Design review of a minibinder against the putative lipid kinase YegS

The starting design was a 73-residue, three-helix minibinder that lay against the putative lipid kinase YegS from Rhodobacterales, with its first two helices supplying most of the interface. All structures here were predicted, and every judgment of binding was computed from them rather than measured.

Target sequence: MCAKPLLLLNRKSAVRSDIRTIVKKLQLELELDVWVPWSGKQTRKLIKQAIKRGTTRVIGAGGDGTVNAVANAILRMDLGDTVDMGLVPLGTANDFARAFGDDGSDPEAALRRAVTGESKSIDLGRINGDVFVNVASGGYGAMITATTDVEIKRRLGGIAYTLAGVARLGELAPTKARVTLDGGETREVDLTIMAIGNSRFAGGGFDVTPLADVSDGKLDFAMLAAPGAVERRPDLRSLFEQDDLTEAFMYRAQFEKAVIETEAPYHINLDGEPMVNTRFEVDVLPGALRLVPPGKG

Starting design: LEELVEIMKELLEIRDKLEEKLKKAGGEKRKEIKYALVLVYAAMFQVANAYSILQEAEDNGIPIEEVRRRHRQ

On the binder's first helix, M8 and L12 rested on the target's glycine-rich loop around F206, L11 and I14 met target I159, and R15 formed a salt bridge with target D207. The second helix placed F45 among the target's hydrophobic I193, A195, F206, V208 and M250. Farther along, the interface turned polar, with binder N49 hydrogen bonding to target S137 and N269, and binder D59 to target N10 and the G65 backbone. The third helix touched more lightly, through R68 and H71. Each variant was built on the best design so far, called the template, and all substitutions refer to the binder.

K34Y/A42D, on the second helix, was a poorer predicted binder than the starting template. Y34 settled against target A248 and F249, where lysine had only brushed the surface. D42 pressed on target L224, in a hydrophobic patch that alanine had scarcely reached. The pose shifted and binder R15 lost its salt bridge. Putting a charge among nonpolar side chains was a plausible cause, although neither substitution was tried alone.

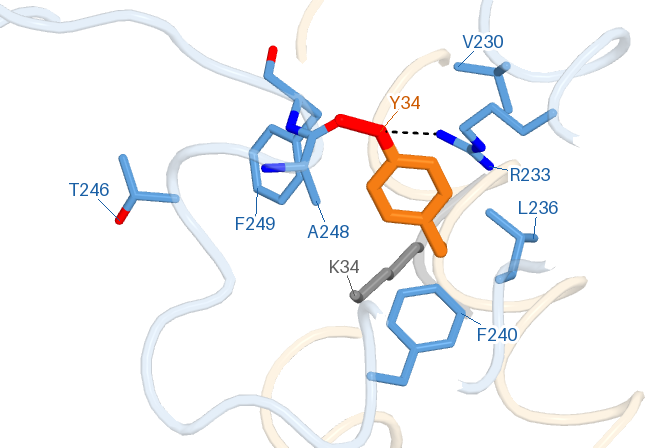
K34Y is shown with the old side chain in gray, the new one in orange and target residues, including T246, A248 and F249, in blue. In every panel, a dashed line is a polar contact in that particular model; some don't hold up in repeat predictions, and the text doesn't count them.

The variant L12N/N49K was expected to be a weaker binder. N12 exchanged leucine's packing against target G205 and F206 for hydrogen bonds to the backbone of G205 and D207. K49 stayed beside target Y140 but gave up the hydrogen bonds to S137 and N269, and the pose moved. Either the lost nonpolar cover or the poor fit of a long lysine in a compact polar site could have been responsible.

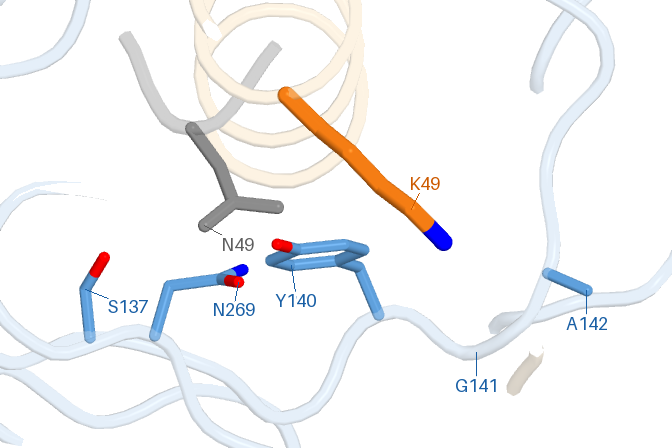
N49K is shown with target S137, Y140 and N269.

L1K/R30E gave a poorer predicted binder. Binder L1, at the amino terminus, had only grazed target T92, and R30, on the second helix, had grazed target D243. Afterward K1 lay marginally against D243 and E30 had no consistent partner. The binder adopted a different pose, which these faint contacts did not explain.

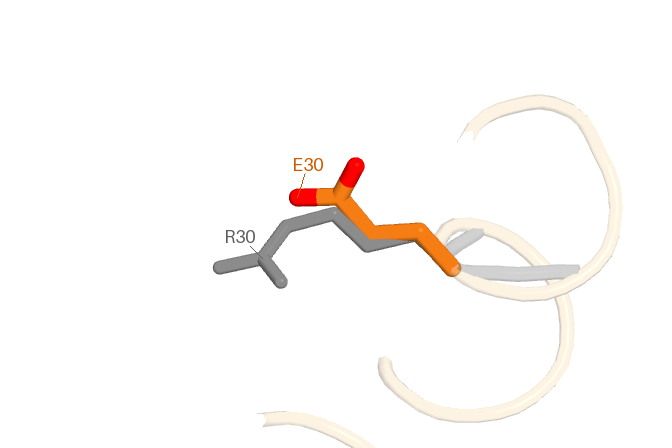
R30E is shown with the old binder laid onto the new pose and no target residue near enough to draw.

With N49D/D59E, the design was expected to be a stronger binder. D49, nearly the same shape as asparagine, kept the hydrogen bonds to target S137 and N269. E59 let go of target N10 and lay along G65, T66 and A69, hydrogen bonding to both the side chain and backbone of T66. These residues begin a target helix, where exposed backbone amides generally welcome a carboxylate, and the extra methylene may have improved the fit. The two effects were not separated, and both substitutions entered the template.

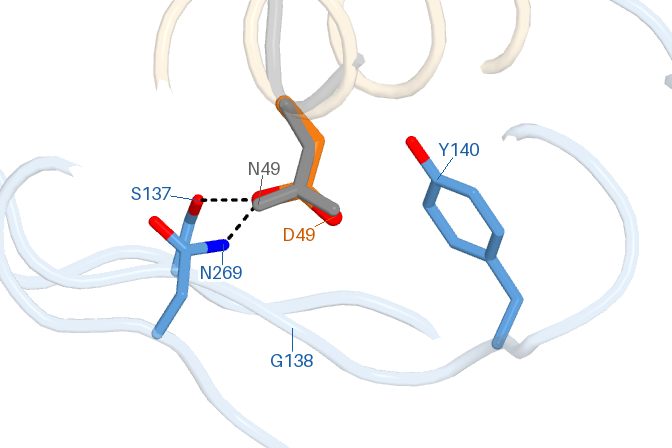
N49D is shown with target S137, G138, Y140 and N269.

L12Y/E59G was a poorer predicted binder than this new template. Y12 still touched target F206 and added a hydrogen bond to the D207 backbone, but the salt bridge from binder R15 to D207 disappeared. G59 had no side chain to replace glutamate's packing and hydrogen bonds around target T66. That loss probably mattered, and glycine also tends to destabilize helices.

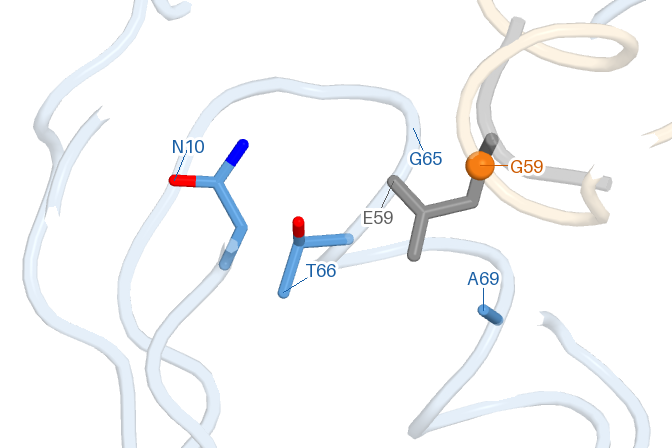
E59G is shown with target N10, G65, T66 and A69.

Changing neighbors in the middle of the second helix, F45L/Q46E, produced a design expected to be a weaker binder. L45 retained target I193, F206 and M250 but fell short of V208 and L224. E46 traded glutamine's packing on target Y140, M143 and V166 for contact with L169 and I193 and hydrogen bonds to the backbone from Y140 to A142. The new bonds apparently did not offset a less well filled pocket, a charge near hydrophobic residues, or both.

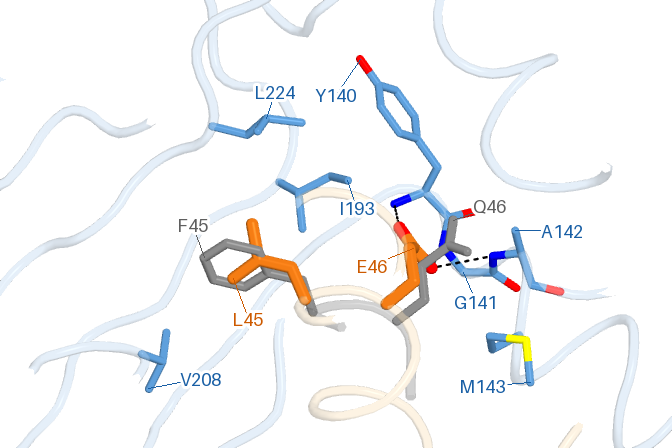
F45L and Q46E are shown with target Y140, M143, I193, V208 and L224.

Y35F/V38A made the design a poorer predicted binder. Both original residues, early in the second helix, had leaned on target P227, and neither replacement did. F35 instead met target R237 and F240, while A38 touched F240 and kept F249. This suggested that covering the proline ring was useful, without showing which substitution cost more.

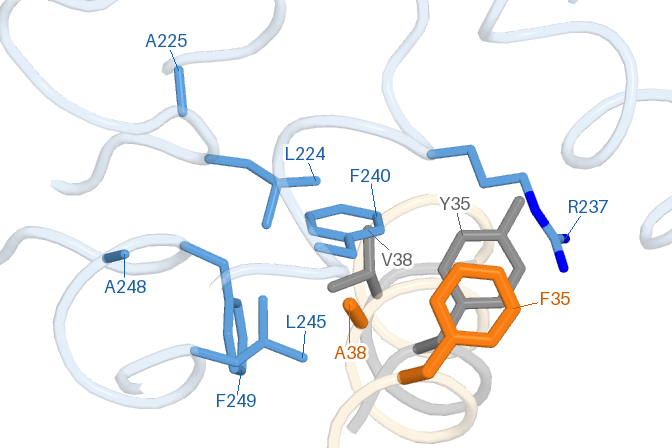
Y35F and V38A are shown with target R237, F240 and F249.

Next came M8L/Q46V, which was expected to be a weaker binder. L8 preserved methionine's contacts with target G203 and F206 and added G204, yet binder V5, E10 and L12 each lost some packing. V46 kept target Y140 but exchanged M143 and V166 for T147. Valine, branched close to the backbone, is less suited to a helix than glutamine, though disturbed seating of the first helix was also a possible explanation.

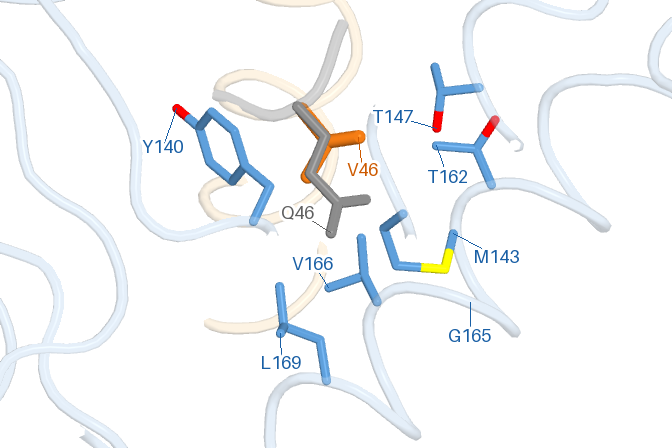
Q46V is shown with target Y140, M143, T147 and V166.

A48H/N60S left predicted binding about unchanged. H48 kept alanine's contact with target A202 and formed hydrogen bonds to S137 and the G203 backbone. Meanwhile binder D49 lost its own bond to S137, and binder E10 and L11 left target I159, so gains and losses may have cancelled. Position 60 went from marginal contact to none that persisted. The template was kept.

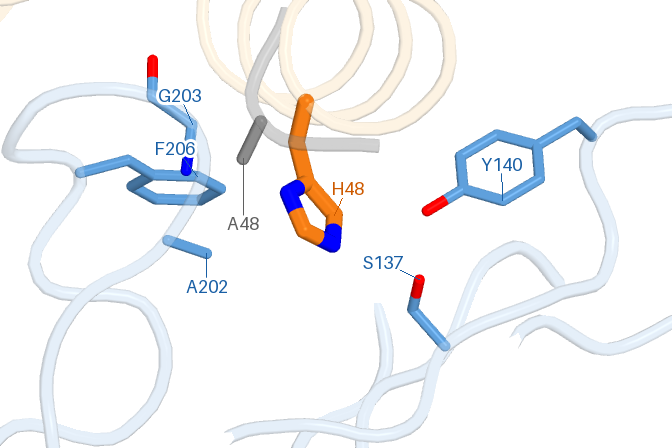
A48H is shown with target S137, A202, G203 and F206.

E19S/Q46L was a comparable predicted binder and was not carried forward. Position 19, on the first helix, had no lasting target contact in either form. L46 held on to target M143 while releasing Y140 and V166. Glutamine's amide therefore seemed dispensable, at least when replaced by an uncharged, helix-friendly side chain of similar size.

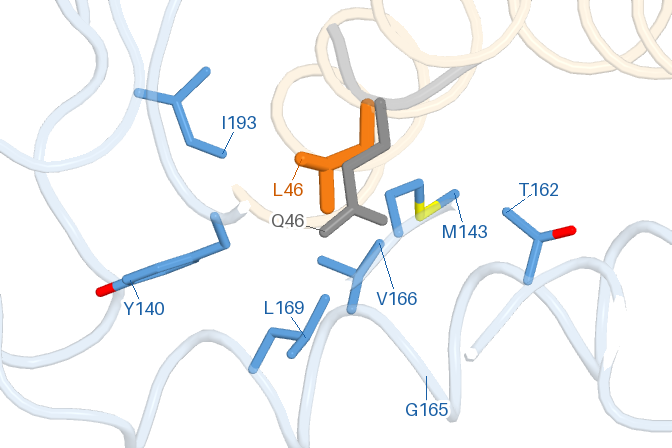
Q46L is shown with target Y140, M143 and V166.

Q55E/H71W yielded a better predicted binder. Q55 had simply rested against target D64 and G65, whereas E55 hydrogen bonded to their backbone, placing another carboxylate at the start of that target helix. On the binder's third helix, the broad W71 ring extended histidine's contact with target P274 to N269 and E273. Either change could have supplied the gain, which came despite binder Q46 losing contact with target M143. Both joined the template.

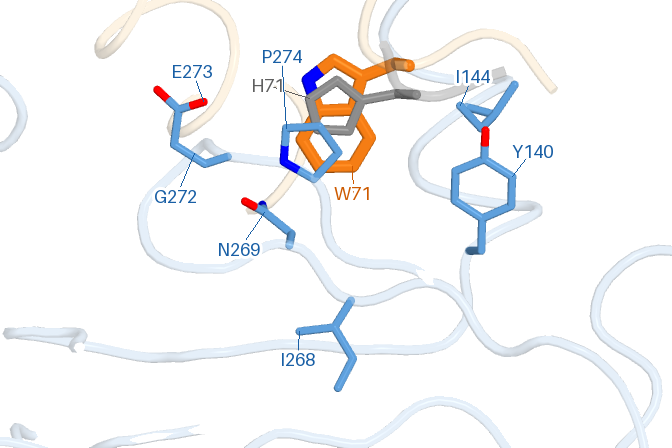
H71W is shown with target I144, N269, E273 and P274.

The pair L4P/E56Y was expected to make a stronger binder. L4 had no steady contact in the template, and P4 only skimmed target G203; proline is often tolerated this near the start of a helix. E56 had touched target G272 while sitting close to the similarly charged E273. Y56 removed that pairing and spread across G272, E273 and P274. Relief of repulsion and added packing offered a likely explanation, but binder E3 also gained a salt bridge to target K153, so the proline may have contributed. This variant became the template.

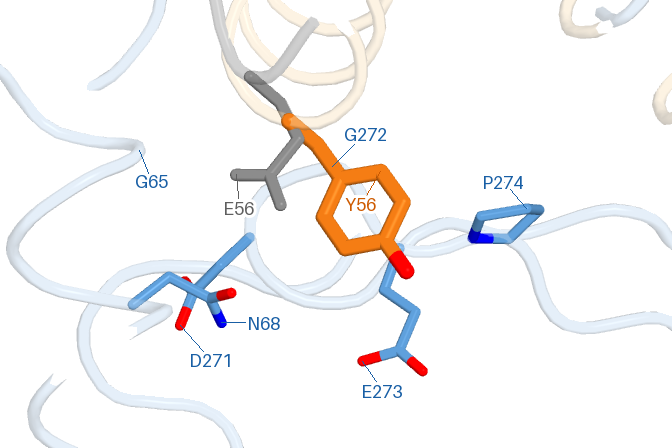
E56Y is shown with target G272, E273 and P274.

A50P/E59D was a poorer predicted binder. P50 lost alanine's slight contact with target I144 and T147. D59 returned to target N10 and bonded to the backbone of G65 and T66, but no longer packed against T66 or bonded to its side chain. Proline in the middle of the second helix would interrupt its backbone hydrogen bonding, so the shorter acid could not be assigned the blame alone.

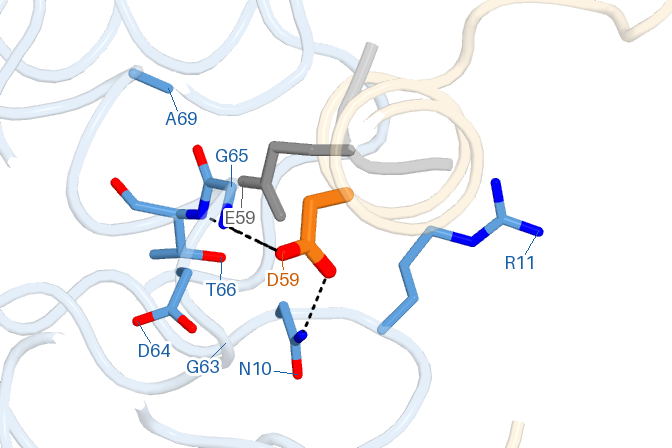
E59D is shown with target N10, G65 and T66.

For K34R/E59F, expected binding was about the same, and the template stood. R34 left target A248 and only brushed L245 and T246. F59 could not hydrogen bond to target T66, but its ring covered G65, T66 and A69. Taken with the glycine and aspartate variants, this suggested that reach and packing at position 59 mattered more than charge.

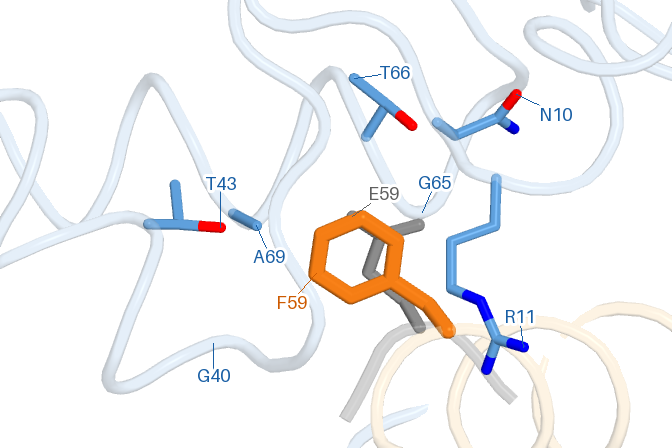
E59F is shown with target G65, T66 and A69.

K31E/V38M was neither a better nor a poorer predicted binder, and it was not adopted. Binder position 31 stayed clear of the target with either charge. M38 touched target P227 and F249 just as valine had, consistent with a site that accepted different hydrophobic side chains provided they reached the proline.

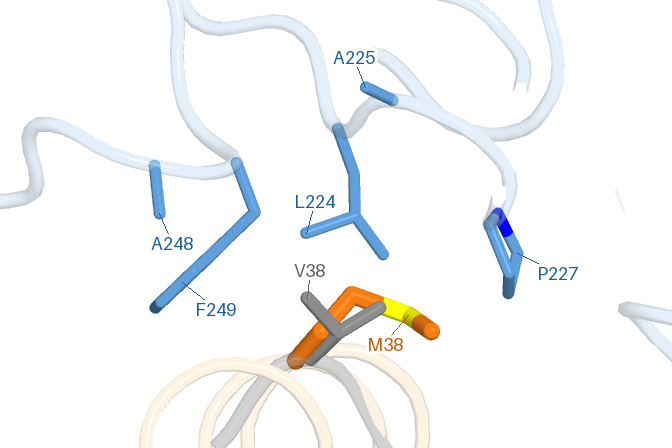
V38M is shown with target L224, P227 and F249.

The best design overall carried L4P/N49D/Q55E/E56Y/D59E/H71W. It was a far better predicted binder than the start, and its interface was modelled with confidence. In that structure, binder W71 lay against target G141, I144, H267 and I268, so its exact seating varied between models.

Final design: LEEPVEIMKELLEIRDKLEEKLKKAGGEKRKEIKYALVLVYAAMFQVADAYSILEYAEENGIPIEEVRRRWRQ

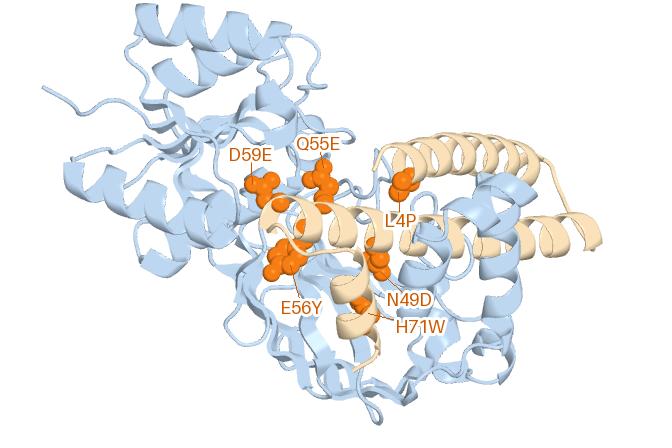
The whole final complex is shown with the target in pale blue, the binder in pale orange and the side chains that differ from the start as orange spheres.

Overall, the predictions favored a hydrophobic center, with binder M8, L12, Y41, M44 and a large aromatic F45 gathered around target F206. It was flanked by binder L11 and I14 on target I159, and by binder Y35 and a valine or methionine at 38 on target P227. Farther along the binder, they favored glutamine or leucine at 46, a short hydrogen-bonding residue at 49 for target S137 and N269, and glutamate at 55 for the backbone of target D64 and G65. Position 59 did best with enough length to pack on target T66, while 56 and 71 did best as large aromatics. Because substitutions came in pairs, these preferences remained inferences. On the same evidence, the predictions argued against acids at 42 or 46, lysine at 49, smaller side chains at 38, 45 or 59, a negative charge beside target E273, and proline or glycine within the second helix.